# Reshaping a minibinder against Profilin-3

A phenylalanine on a strand of the target, Profilin-3 from Dictyostelium discoideum, offers its ring to an 81-residue helical minibinder.

Target: MTWQAYIDTNLIGSGFISAQILSSADGSSWANSNGFSVSATEAQHILSCFKDSNKASAMGITINNVKNFVLKADDKSIYAKKDAGGVVLVKTNQTILVAVYNSNLQPGAAANACEALGDYLREQGF

Starting binder: GLSRKEVDKLLDEIIDKYLTKNGLKNYAKEEGSEIEKAVREFMEEFAEFMFGDYPEEKLEEALKRIEKKAKELVKLIEKEQ

That ring, F69, lies near the target's L71 and K81. None of these binders has been made or assayed, so all structures and outcomes are computed. Each step alters the template, meaning the best design so far, and every swap is in the binder.

## D to N at position 8, T to I at 20, K to E at 29

In helix 1, D8 grazes target P107 and T20 meets F69; K29 in helix 2 has no steady partner. Do these swaps affect binding?

Prediction: They seem to: binding improves greatly, and all three are kept. N8 hydrogen-bonds to target Q106, I20 rests on F69, and E29 reaches A58. The new bond and a greasier partner for the ring may both contribute.

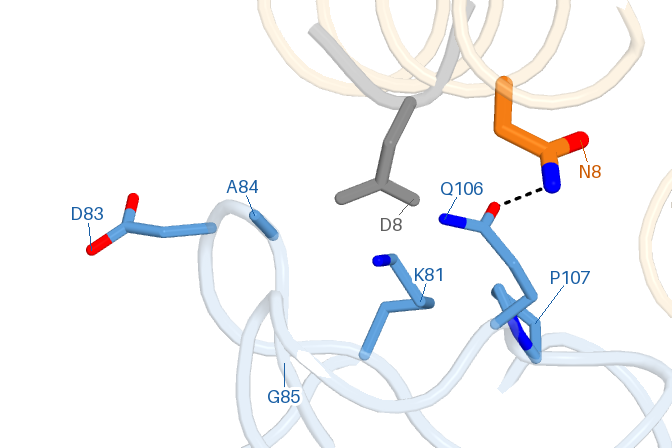
D to N at position 8 (old side chain gray, new orange), with target residues including Q106 and P107 in blue. Throughout, dashed lines are the polar contacts of just the one model drawn; only those that persist from model to model count as bonds in the text.

## A to E at position 38, A to V at 47

In helix 3, A38 makes no lasting contact and A47 touches target L71. How does affinity change?

Prediction: Affinity rises, and both swaps join the template. V47 spans target L71 and K72, while E38 stays unengaged. The larger valine plausibly fits more snugly, though its effect is not isolated.

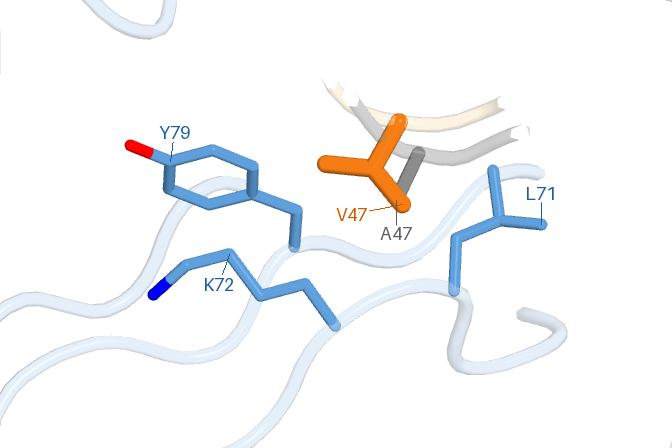
A to V at position 47, with target L71, K72 and Y79.

## D to S at position 12, M to E at 50

D12 in helix 1 forms a salt bridge with target K81, and M50 in helix 3 lies against K81 and P107. Are these swaps worth making?

Prediction: Probably not; binding is expected to fall sharply. S12 touches target D83, and E50 takes over the bridge to K81. Moving the charge onto a previously nonpolar contact may be a poor trade.

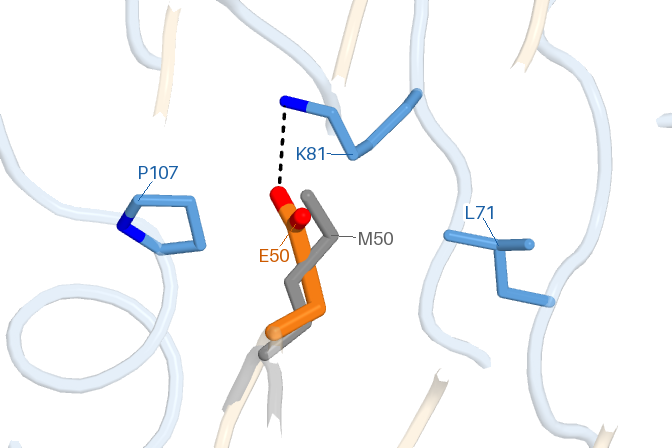
M to E at position 50, with target L71, K81 and P107.

## L to F at position 19, K to F at 25

L19 in helix 1 and K25 in helix 2 both lean on target F69. Does this variant bind more tightly than the template?

Prediction: No, much less tightly. F19 shifts to target L71 and F25 to S57, while binder I15 also leaves F69. Two bulky rings seem to disrupt the packing there.

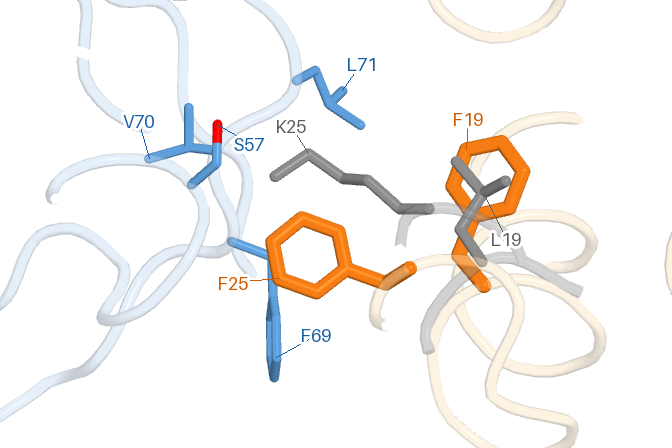
L to F at position 19 and K to F at 25, with target S57, F69 and L71.

## L to F at position 19, I to T at 20, E to P at 56

L19 and I20 contact target F69; E56 in helix 4 is off the interface. How would binding shift?

Prediction: It would likely weaken. F19 touches target F69 and L71, T20 keeps F69, and P56 gains no partner. Binder I15 loses target K81 in both F19 variants, suggesting crowding, though the threonine or a helix-straining proline could also matter.

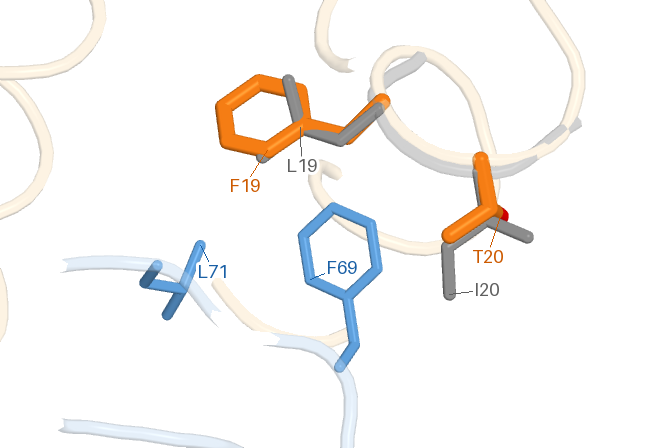
L to F at position 19 and I to T at 20, with target F69 and L71.

## D to E at position 16, E to D at 34

Neither D16 in helix 1 nor E34 in helix 3 steadily touches the target. Do these swaps affect binding?

Prediction: They don't appear to, and the template stands. Both keep their charge and remain outside the interface, which probably explains it.

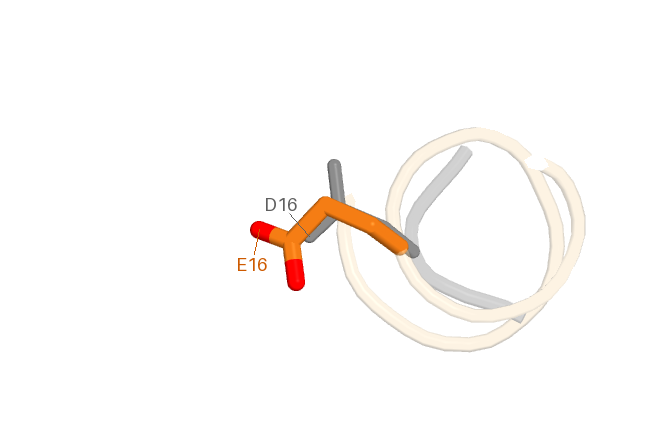
D to E at position 16, with no target residue close enough to draw.

## E to R at position 34, V to W at 47

E34 has no target partner, while V47 sits against target L71 and K72. What happens to affinity?

Prediction: Affinity falls steeply. The binder cannot be placed reliably, so no contacts explain the loss. Tryptophan's bulk and the charge reversal are both candidates.

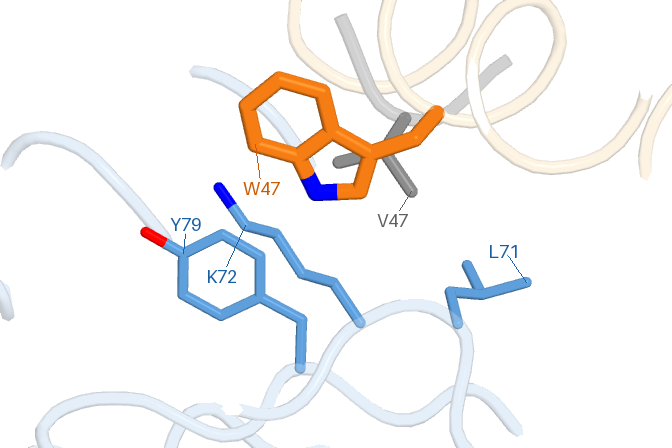
V to W at position 47, with target L71, K72 and Y79.

## V to W at position 47, Y to V at 54

V47 contacts target L71 and K72; Y54, in a loop, has no steady contact. Is this pair worthwhile?

Prediction: Probably not; a large drop in binding is expected. Again no dependable pose emerges. Tryptophan is the common factor, but losing Y54 might also unsettle the binder.

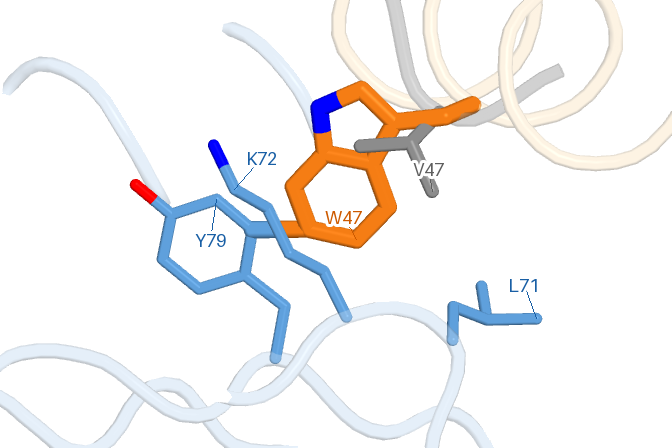
V to W at position 47, with target L71, K72 and Y79.

## E to D at position 34, D to K at 53, L to K at 76

E34, loop residue D53 and L76 in helix 4 all lie off the interface. Does this variant bind more tightly?

Prediction: No, less tightly. None of the new residues engages the target. Binder N8 loses its bond to target Q106, but that also happens harmlessly with the swaps at 16 and 34, so the cause is unclear.

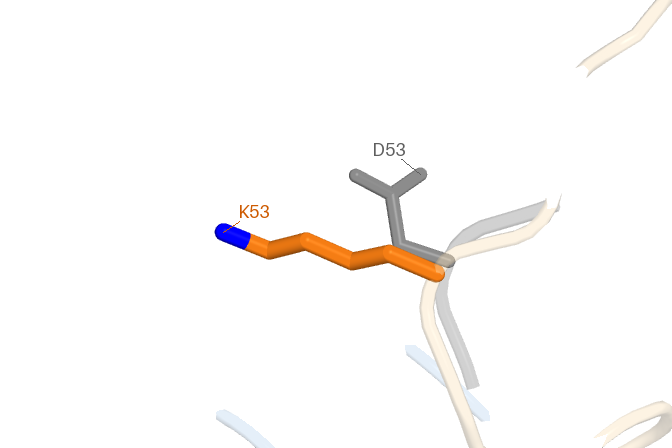
D to K at position 53, with no target residue close enough to draw.

## L to K at position 10, E to L at 30, D to K at 53, L to K at 76

L10 in helix 1 and loop residue E30, like D53 and L76, lack steady target contacts. How would binding shift?

Prediction: It would probably strengthen slightly, and all four swaps carry forward. The replacements also stay off the target, so contacts do not explain the gain.

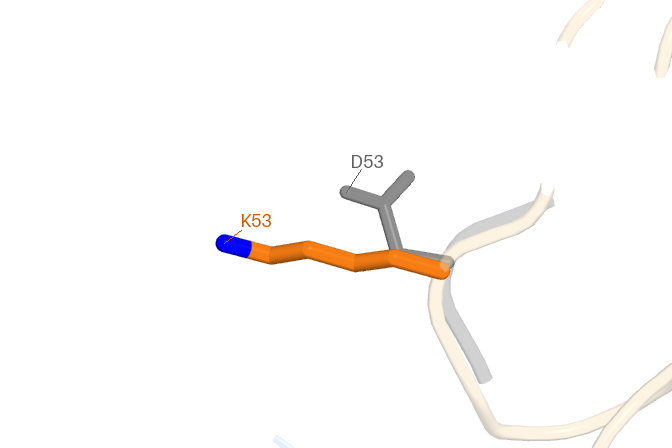
D to K at position 53, with no target residue in range.

## I to T at position 20, V to A at 47, F to L at 49

I20 touches target F69, V47 touches L71 and K72, and F49 in helix 3 is unengaged. Do these swaps affect binding?

Prediction: Apparently not, so the template stays. T20 keeps target F69, A47 keeps only L71, and L49 makes no contact. Restoring two starting residues costs nothing evident, so either their companions drive the earlier gains or something here compensates.

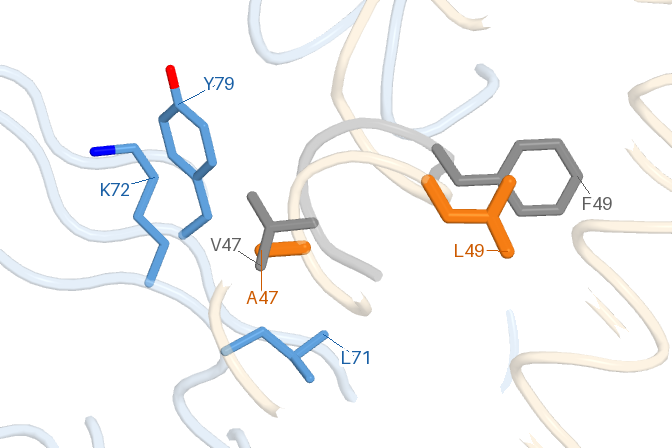
V to A at position 47 and F to L at 49, with target L71, K72 and Y79.

## K to W at position 5, I to F at 15

In helix 1, K5 brushes target Q106 and I15 nestles among F69, L71 and K81. How does affinity respond?

Prediction: Affinity falls. W5 covers target N104, L105 and Q106, and F15 retains isoleucine's partners. However, binder K25 loses target S57 and L71, and binder F51 loses K81, so the added bulk may displace other contacts.

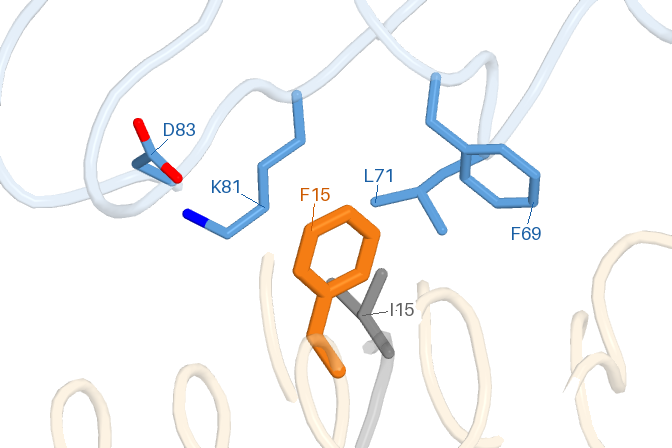
I to F at position 15, with target F69, L71, K81 and D83.

## D to E at position 16, E to D at 34, on the current template

D16 and E34 still have no steady target partners. Is the pair worth adopting now?

Prediction: Not for binding; no change is expected. E16 and D34 again sit apart from the target, where side-chain length probably matters little.

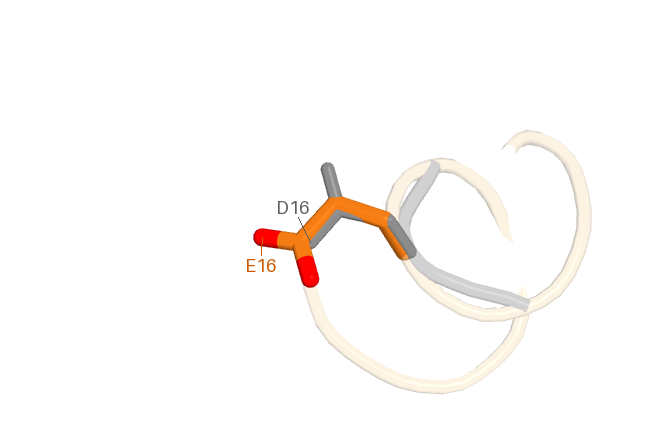
D to E at position 16, with no target residue in range.

## D to E at position 16, F to L at 49

Neither D16 nor F49 holds a target contact. Does this variant bind more tightly than the template?

Prediction: Yes, slightly, and both swaps are kept. Neither new residue meets the target, but binder M50 gains a backbone-to-backbone hydrogen bond with target G108, perhaps because helix 3 settles differently.

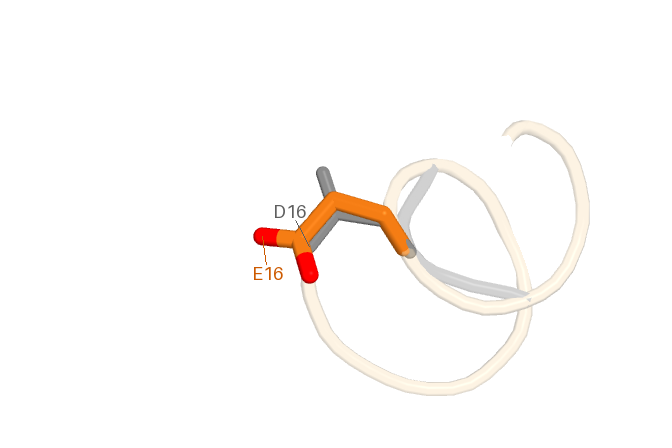
D to E at position 16, with no target residue near enough to show.

## E to V at position 31, V to W at 47

Loop residue E31 is unengaged, and V47 rests on target L71 and K72. How would binding shift?

Prediction: It would probably not shift, and the template is unchanged. W47 keeps both partners and adds target Y79; V31 has none. Tryptophan can evidently fit, so its earlier failures may depend on the accompanying swaps or the older template.

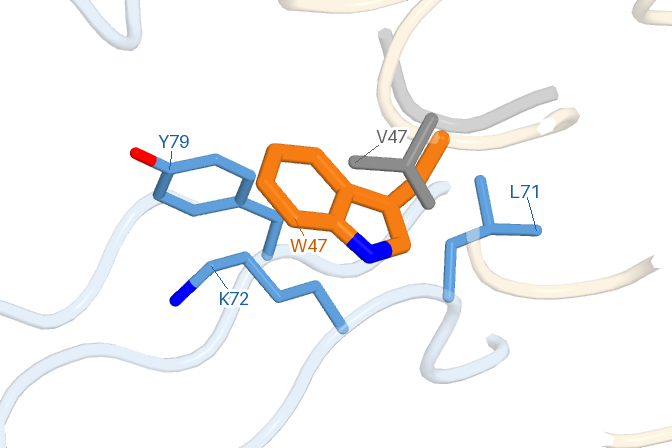
V to W at position 47, with target L71, K72 and Y79.

## V to I at position 47, M to Y at 50

V47 meets target L71 and K72, while M50 contacts K81 and P107 and bonds to the G108 backbone. Do these swaps affect binding?

Prediction: They seem to: binding weakens. I47 keeps valine's partners. Y50 adds target L71 and a hydrogen bond to K81 but loses G108. Binder I15, F46 and F51 also shed contacts, suggesting crowding.

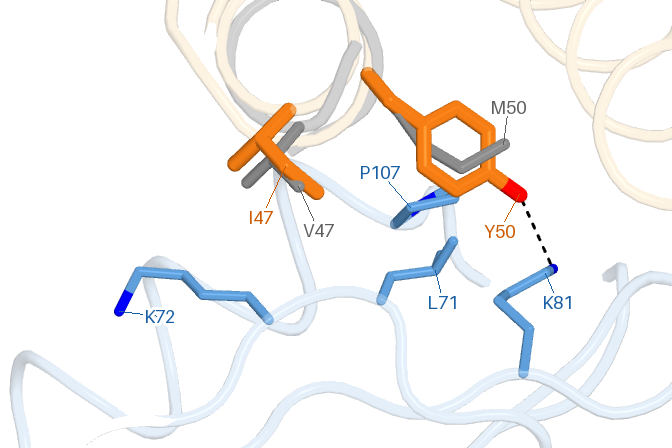
V to I at position 47 and M to Y at 50, with target L71, K72, K81 and P107.

## Which design comes out best?

The template that takes on E16 and L49 is best, with far better predicted binding than the start. It also carries N8, K10, I20, E29, L30, E38, V47, K53 and K76.

Final binder: GLSRKEVNKKLDEIIEKYLIKNGLKNYAELEGSEIEKEVREFMEEFVELMFGKYPEEKLEEALKRIEKKAKELVKKIEKEQ

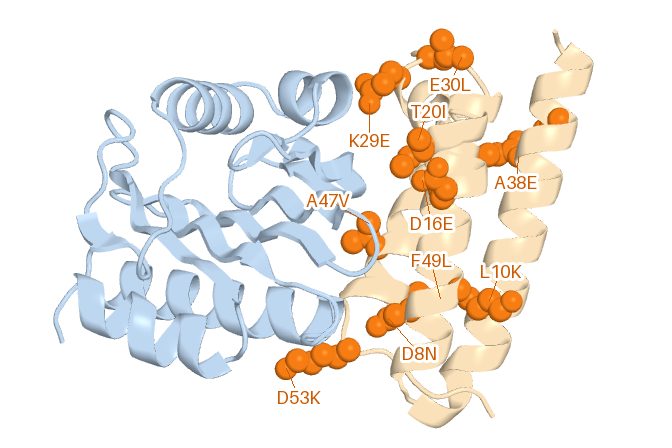
The final complex, with the target pale blue, the binder pale orange and side chains changed from the start as orange spheres.

## What does this target want from a binder?

The predictions favor nonpolar cover over target F69 and L71. Aliphatic side chains at binder positions 15, 19 and 20 surround F69, joined by K25, which also hydrogen-bonds to target S57. Binder F46, V47 and F51 cover L71, with F51 extending to target Y79, K81, P107 and A111. A small nonpolar residue suffices at 47.

Around target K81, they favor an aspartate at binder position 12 for the salt bridge and a flexible methionine at 50. Nearby, asparagine at 8 offers a hydrogen bond to target Q106.

They disfavor moving the acid from 12 to 50, and no variant adding an aromatic ring at 15, 19, 25, 47 or 50 improves predicted binding. Because the swaps come in groups, these are patterns across variants rather than verdicts on single residues.